The target is a head-tail connector protein, a type of protein that helps join a bacteriophage's capsid to its tail. The site addressed here spans helices and neighboring loops, where hydrophobic side chains lie among many acidic ones.

Target sequence: MNMYIDYEFYSALGGEIPQDEFNKYAIRATKYIDYNTFNRIEEVTEEIKIATCEIADLIYKSNLEGNKEVQSESIGSHSVTYSTNNKTIEQKAYDILKMYLDSDLLYRGV

Starting antibody Fv: VH: QVQLVQSGAEVKKPGASVKVSCKASGYNFIKYATNWMRQAPGQGLEWMGWIYLYRNVAKYADKFQGRVTFTLDTSISTAYMELSRLRSDDTAVYYCARGLSYFTDLAYWGQGTLVTVSS VL: DVVMTQSPLSLPVTLGQPASISCRSSQSVVDFDGKNELHWYLQKPGQSPQLLIYKASNRASGVPDRFSGSGSGTDFTLKISRVEAEDVGVYYCMQSLNLTFTFGQGTKLEIK

In silico complex, binder last:
Amino acid sequence: MNMYIDYEFYSALGGEIPQDEFNKYAIRATKYIDYNTFNRIEEVTEEIKIATCEIADLIYKSNLEGNKEVQSESIGSHSVTYSTNNKTIEQKAYDILKMYLDSDLLYRGV
Amino acid sequence: QVQLVQSGAEVKKPGASVKVSCKASGYNFIKYATNWMRQAPGQGLEWMGWIYLYRNVAKYADKFQGRVTFTLDTSISTAYMELSRLRSDDTAVYYCARGLSYFTDLAYWGQGTLVTVSS
Amino acid sequence: DVVMTQSPLSLPVTLGQPASISCRSSQSVVDFDGKNELHWYLQKPGQSPQLLIYKASNRASGVPDRFSGSGSGTDFTLKISRVEAEDVGVYYCMQSLNLTFTFGQGTKLEIK
């Protein structure tokens, strides 16, 4: 399954991504979840669908803010700021996963 | 241990407003939508909408759009439903409910609040 | 809006006999994830509704195994294998597709 949500579910929850851009962010959010759950998801729950909506919104907003932030900065600190923004986005996305998903899905153990 | 306890019965005149409270306990209040339903005497169940704090969104059934407002007070784990411009056909028992999942499978219902609208 | 139609609306049943209630939706209630967003409730006289069956066929906690749900898409059935006196009340189906809910009209079950 390449998307855990469709636009109708996303829109019902007050999602902000335009319909014509939705699929690419929903796919990215889905892949992020699969990567961080080590492809363990066998049943799509409401928790997973809500997490997908939140991560899709996070990625979308981060692209808008990242472009705006880059335009406003001077040269030397730009690449460090951009690298920090990427790490912060990944930390925020992981926090969303911890909020919604069972810790067993996120466990890296033996 | 999940409980939803609603405010007591109310009598209102046409044109007034009513605000019904629903106090939640035994679960993480902000993670679950609070659904609102009503049932007129001798009639079936009717969904009015839900409120979901985590996404800061409320959804209203078309019939009630513009007359109903849902609010939350997270400090006391209480949801509110306010219905304005009351008519006699708004006489009903009003219920709050929470699902097994975050939105659906409404397993936990409040005891109901009778609102009577009479001139 | 998705319209939910129940039949019968009145269901007199002899104690100990089976009962069957139909619920039909005006469009498919299968979610994007393949689940049937269809649930069954019982409202006993003077009580709040209680969940019997969720997602078409799953019994809620504490619901006796004489209750079962089946169907998919647009056609759903609640069955009671042997009706008991405590089963009296009004049965509702409800669809929850895309978080917008619609109840059926209700089926009043009575012991004749």

H: and L: mark the binder's heavy and light chains, each numbered sequentially, and target residues have no prefix. All structures and binding effects below came from computational prediction, not from laboratory measurement. Each mutant was built on the baseline, the best design up to that point.

## H:S101→H

In CDR-H3, H:S101 lay against E46 and hydrogen-bonded to it. With histidine there, the mutant roughly matched the baseline in predicted binding and was not kept. Histidine only grazed E46, suggesting that the serine's hydrogen bond was dispensable.

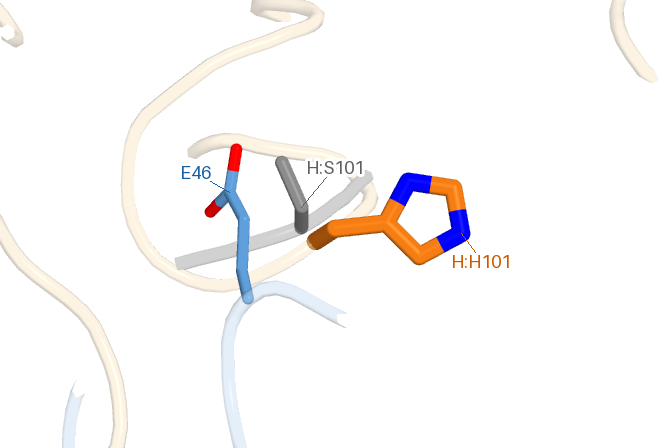
H:S101→H beside E46, with the old side chain gray, the new one orange and the target blue. These views use one predicted model apiece and draw its polar contacts as dashes; the discussion ignores those that don't recur across predictions.

## H:Y54→P/L:D31→S

H:Y54 in CDR-H2 rested on E54, M99 and Y100, while L:D31 in CDR-L1 formed a salt bridge with K49. Modeling suggested that the binder gained affinity, and this mutant became the baseline.

Proline only brushed E54 and Y100, serine made no steady contact, and H:K31 lost its hydrogen bond to the M99 backbone. However, L:E37 no longer sat close to E46. Reduced repulsion from an acidic surface may have helped, though neither substitution can be credited alone.

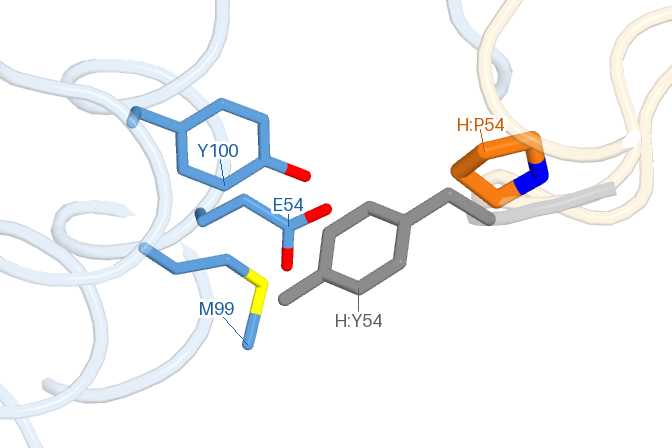
H:Y54→P with E54, M99 and Y100.

## H:R55→T

H:R55 in CDR-H2 formed salt bridges with E54 and D57, hydrogen-bonded to the L13 backbone and leaned on L13 and E54. Threonine was predicted to disfavor complex formation. It scarcely reached L13 and E54, and H:V57 also lost contact with L13. A short, neutral side chain probably could not replace arginine's reach and charge.

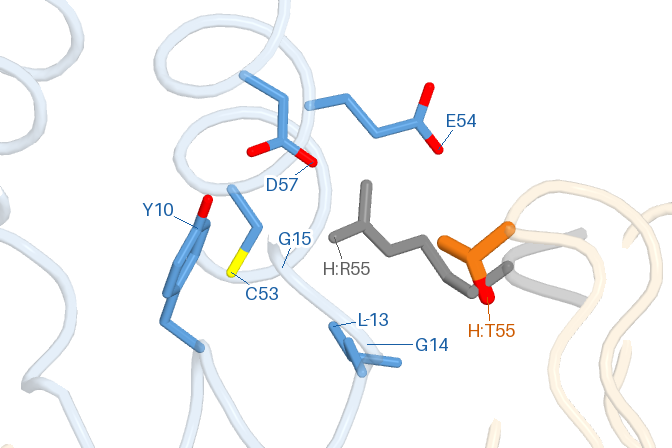
H:R55→T with L13, E54, D57 and their neighbors.

## H:Y102→H

H:Y102 in CDR-H3 packed against E47, I50 and Y100, and its backbone hydrogen-bonded to E46. Computed affinity was maintained with histidine, so the baseline stayed. Histidine kept those contacts and added a hydrogen bond to E47, a gain perhaps offset by H:V57 slipping off L13.

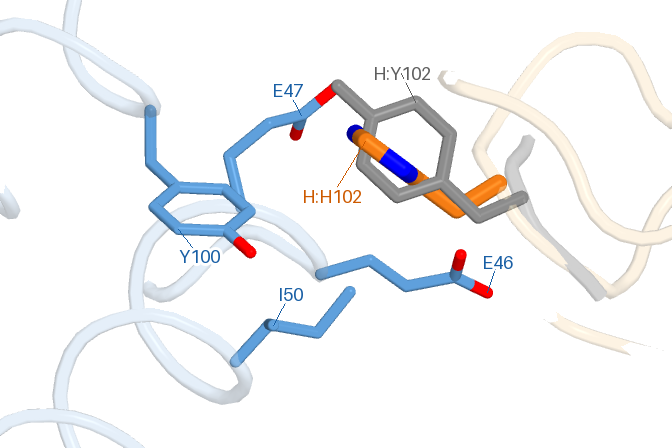
H:Y102→H with E46, E47, I50 and Y100.

## H:Y102→H/L:F32→P

Here the same histidine was paired with a substitution in CDR-L1, where L:F32 lay across M3, Y4, I5 and D6. Predicted binding was diminished. Proline touched only D6, and histidine no longer reached Y100 or hydrogen-bonded to E47. Since histidine alone was neutral, the likely cause was proline, which removed a broad aromatic surface.

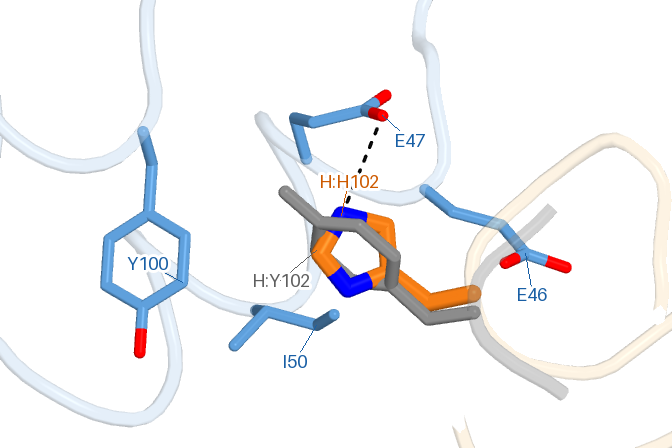
The H:Y102→H half of the pair, with E46, E47, I50 and Y100.

## H:R55→K/L:N98→H

This mutant replaced the arginine bridging E54 and D57, along with L:N98 in CDR-L3, which rested on E8. The pair destabilized the modeled complex. Histidine still met E8, but L:D33 lost contact with V44. Lysine touched E54 and kept the D57 salt bridge, while losing the E54 bridge and the hold on L13. Positive charge alone may therefore be insufficient, although lysine was not tested separately.

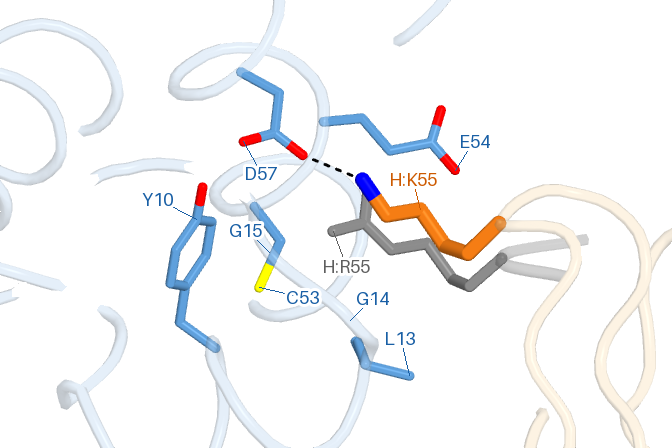
H:R55→K with L13, E54, D57 and their neighbors.

## L:D33→R

L:D33 in CDR-L1 touched V44 and formed a salt bridge with K49. The charge reversal stood level with the baseline in the predictions and was not carried forward.

Arginine reached M1, Y4 and V44 and hydrogen-bonded to the M3 backbone, while L:S31 and the L:F32 backbone picked up K49. These gains may have balanced the loss of the salt bridge, the H:Y102 contact with E47 and the L:K35 hydrogen bond to V44.

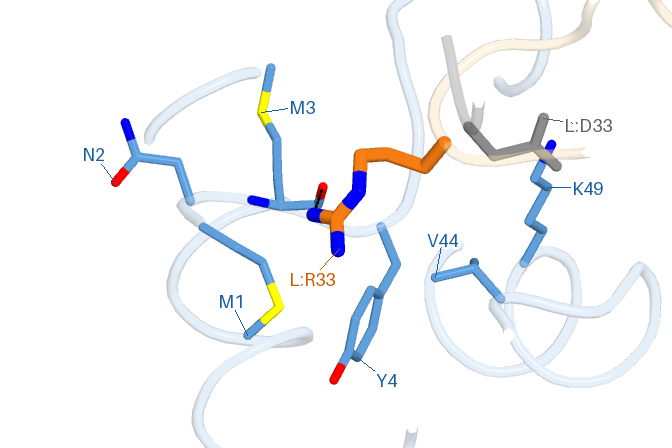
L:D33→R with M1 through Y4, V44 and K49.

## H:V57→I

H:V57 in CDR-H2 made a hydrophobic contact with L13. Modeling suggested that the binder retained its affinity with isoleucine, and valine stayed. Isoleucine met the same leucine, so its extra carbon apparently added little.

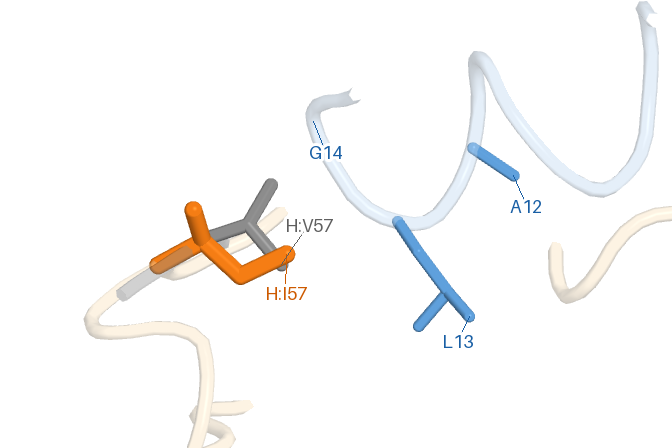
H:V57→I with A12, L13 and G14.

## H:V57→L/H:Y102→N

The valine on L13 was next changed together with the tyrosine on E47, I50 and Y100. The pair was predicted to favor complex formation and became the baseline.

Leucine still packed against L13. Asparagine kept the backbone hydrogen bond to E46 but packed only against I50, and H:S101 lost its hydrogen bond to E46. These contacts do not explain the gain or show which substitution produced it.

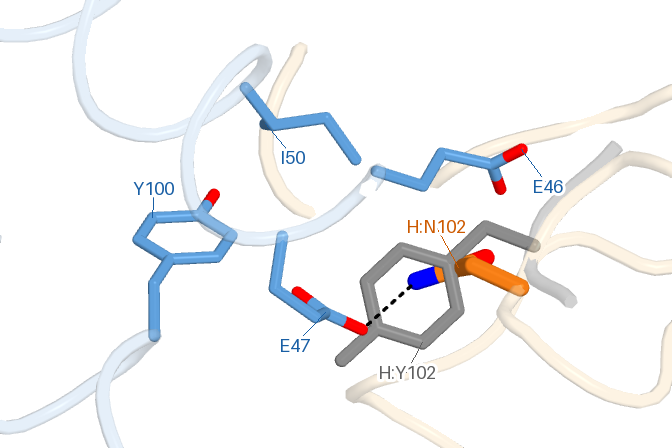
H:Y102→N with E46, E47, I50 and Y100.

## H:L57→Y/L:N98→D

H:L57 sat against L13, and L:N98 against E8. Computed affinity decreased when both were replaced. Tyrosine covered L13 and G14, and H:W50 also reached L13. Aspartate stayed on E8 but brought a negative charge close to D6. That repulsion is a plausible cause, though a cost from the bulkier tyrosine cannot be excluded.

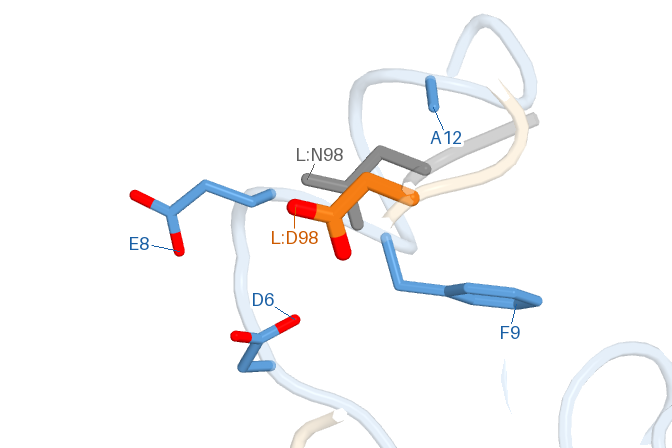
L:N98→D with D6, E8, F9 and A12.

## H:F103→L/L:L99→V

H:F103 in CDR-H3 contacted L13, E46 and I50, while L:L99 in CDR-L3 contacted F9 and L13. Predicted binding was essentially unaffected by shrinking both, and the baseline stayed.

Leucine kept I50 and the backbone hydrogen bond to E46, whereas valine only skimmed A12 and L13. H:W50 gained contact with L13, possibly making up for the lost packing.

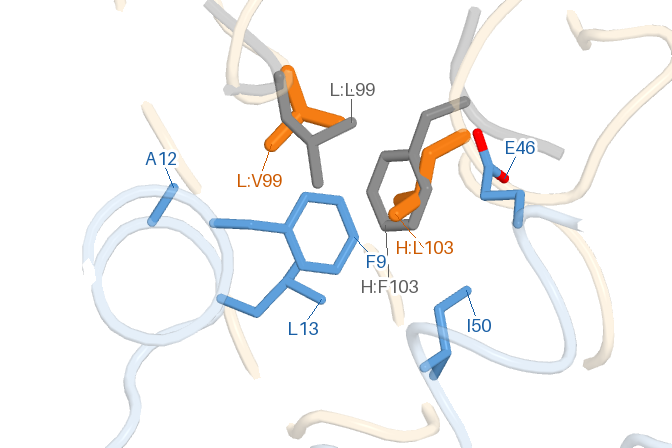
H:F103→L/L:L99→V with F9, A12, L13, E46 and I50.

## H:R55→D

In this baseline, H:R55 still held L13 and paired with E54 and D57. Aspartate was predicted to destabilize the complex severely. No reliable binding pose emerged, so its contacts could not be assigned. Most likely, it replaced attraction to the two acidic residues with repulsion.

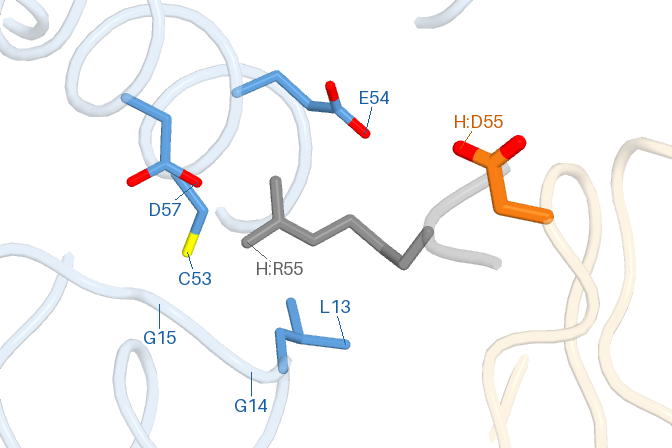
H:R55→D laid onto the baseline's pose, near L13, E54 and D57.

## H:N102→P

H:N102 touched I50 and hydrogen-bonded to E46 through its backbone. The proline mutant outperformed the baseline in predicted binding and replaced it.

Proline has no backbone NH, and the hydrogen bond disappeared, but the residue nestled against E46, E47 and I50. H:R55 also regained packing against E54. A closer fit, perhaps with a stiffer loop, probably outweighed the lost bond.

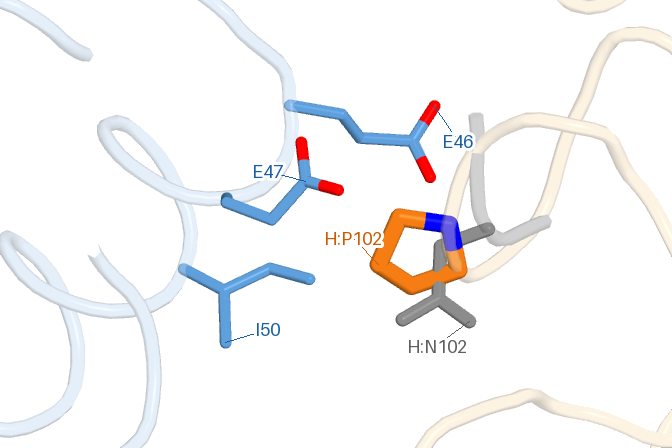
H:N102→P with E46, E47 and I50.

## L:D33→E/L:L99→D

L:D33 touched V44 and paired with K49, while L:L99 lay on F9 and L13. Modeling suggested that the binder lost a great deal of affinity.

Glutamate preserved the contacts at L:33, but aspartate abandoned F9 and L13 and sat near the negative E46. H:R55 also lost its packing against L13. New contacts from H:W50, H:K59 and H:S101 evidently did not compensate. The charge at L:99 is the likelier culprit, although it was not tested alone.

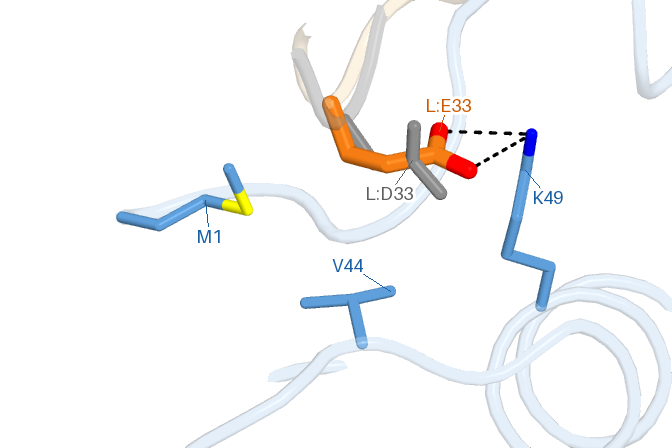
L:D33→E with M1, V44 and K49.

## L:F32→W

L:F32 covered the target's N-terminal stretch from M3 to D6. Tryptophan was predicted to leave complex formation about the same and was not kept. It lost Y4 but held M3, I5 and D6 and hydrogen-bonded to the M3 backbone, while H:Y52 gained contact with I50. Either aromatic ring seemed to suit this surface.

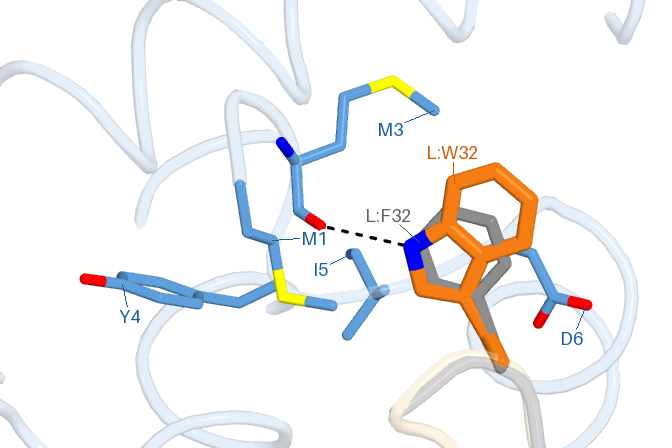
L:F32→W with M1, M3, Y4, I5 and D6.

## What the target wants

The best design carried H:Y54→P/H:V57→L/H:Y102→P/L:D31→S. It ranked far above the start in predicted binding, and its interface was modeled with confidence.

Final sequence: VH: QVQLVQSGAEVKKPGASVKVSCKASGYNFIKYATNWMRQAPGQGLEWMGWIYLPRNLAKYADKFQGRVTFTLDTSISTAYMELSRLRSDDTAVYYCARGLSPFTDLAYWGQGTLVTVSS VL: DVVMTQSPLSLPVTLGQPASISCRSSQSVVSFDGKNELHWYLQKPGQSPQLLIYKASNRASGVPDRFSGSGSGTDFTLKISRVEAEDVGVYYCMQSLNLTFTFGQGTKLEIK

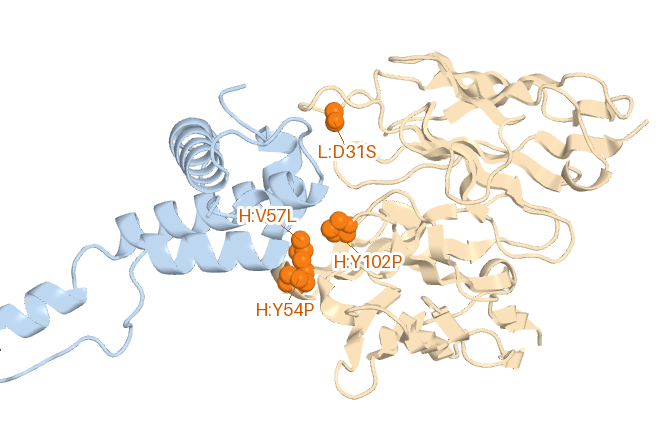
The final complex, with the target pale blue, the binder pale orange and side chains that differ from the start as orange spheres.

The predictions most clearly favored arginine at H:55, where it could engage E54, D57 and the L13 backbone together. In CDR-H3 they favored proline at H:102 against E46, E47 and I50, with H:T104 and the H:F103 backbone hydrogen-bonding to E46. Nonpolar side chains at H:57, H:103 and L:99 suited the patch formed by F9, L13 and I50, with some freedom in size.

On the light chain, the favored designs had an aromatic ring at L:32 and kept L:K35 paired with E43, while L:33 tolerated either charge. Proline at H:54 and serine at L:31 were favored as a pair despite making little contact.

The predictions argued against replacing H:R55, especially with aspartate, and against proline at L:32. Paired substitutions also cautioned against aspartate at L:98 or L:99, where it would sit close to the target's own negative charges.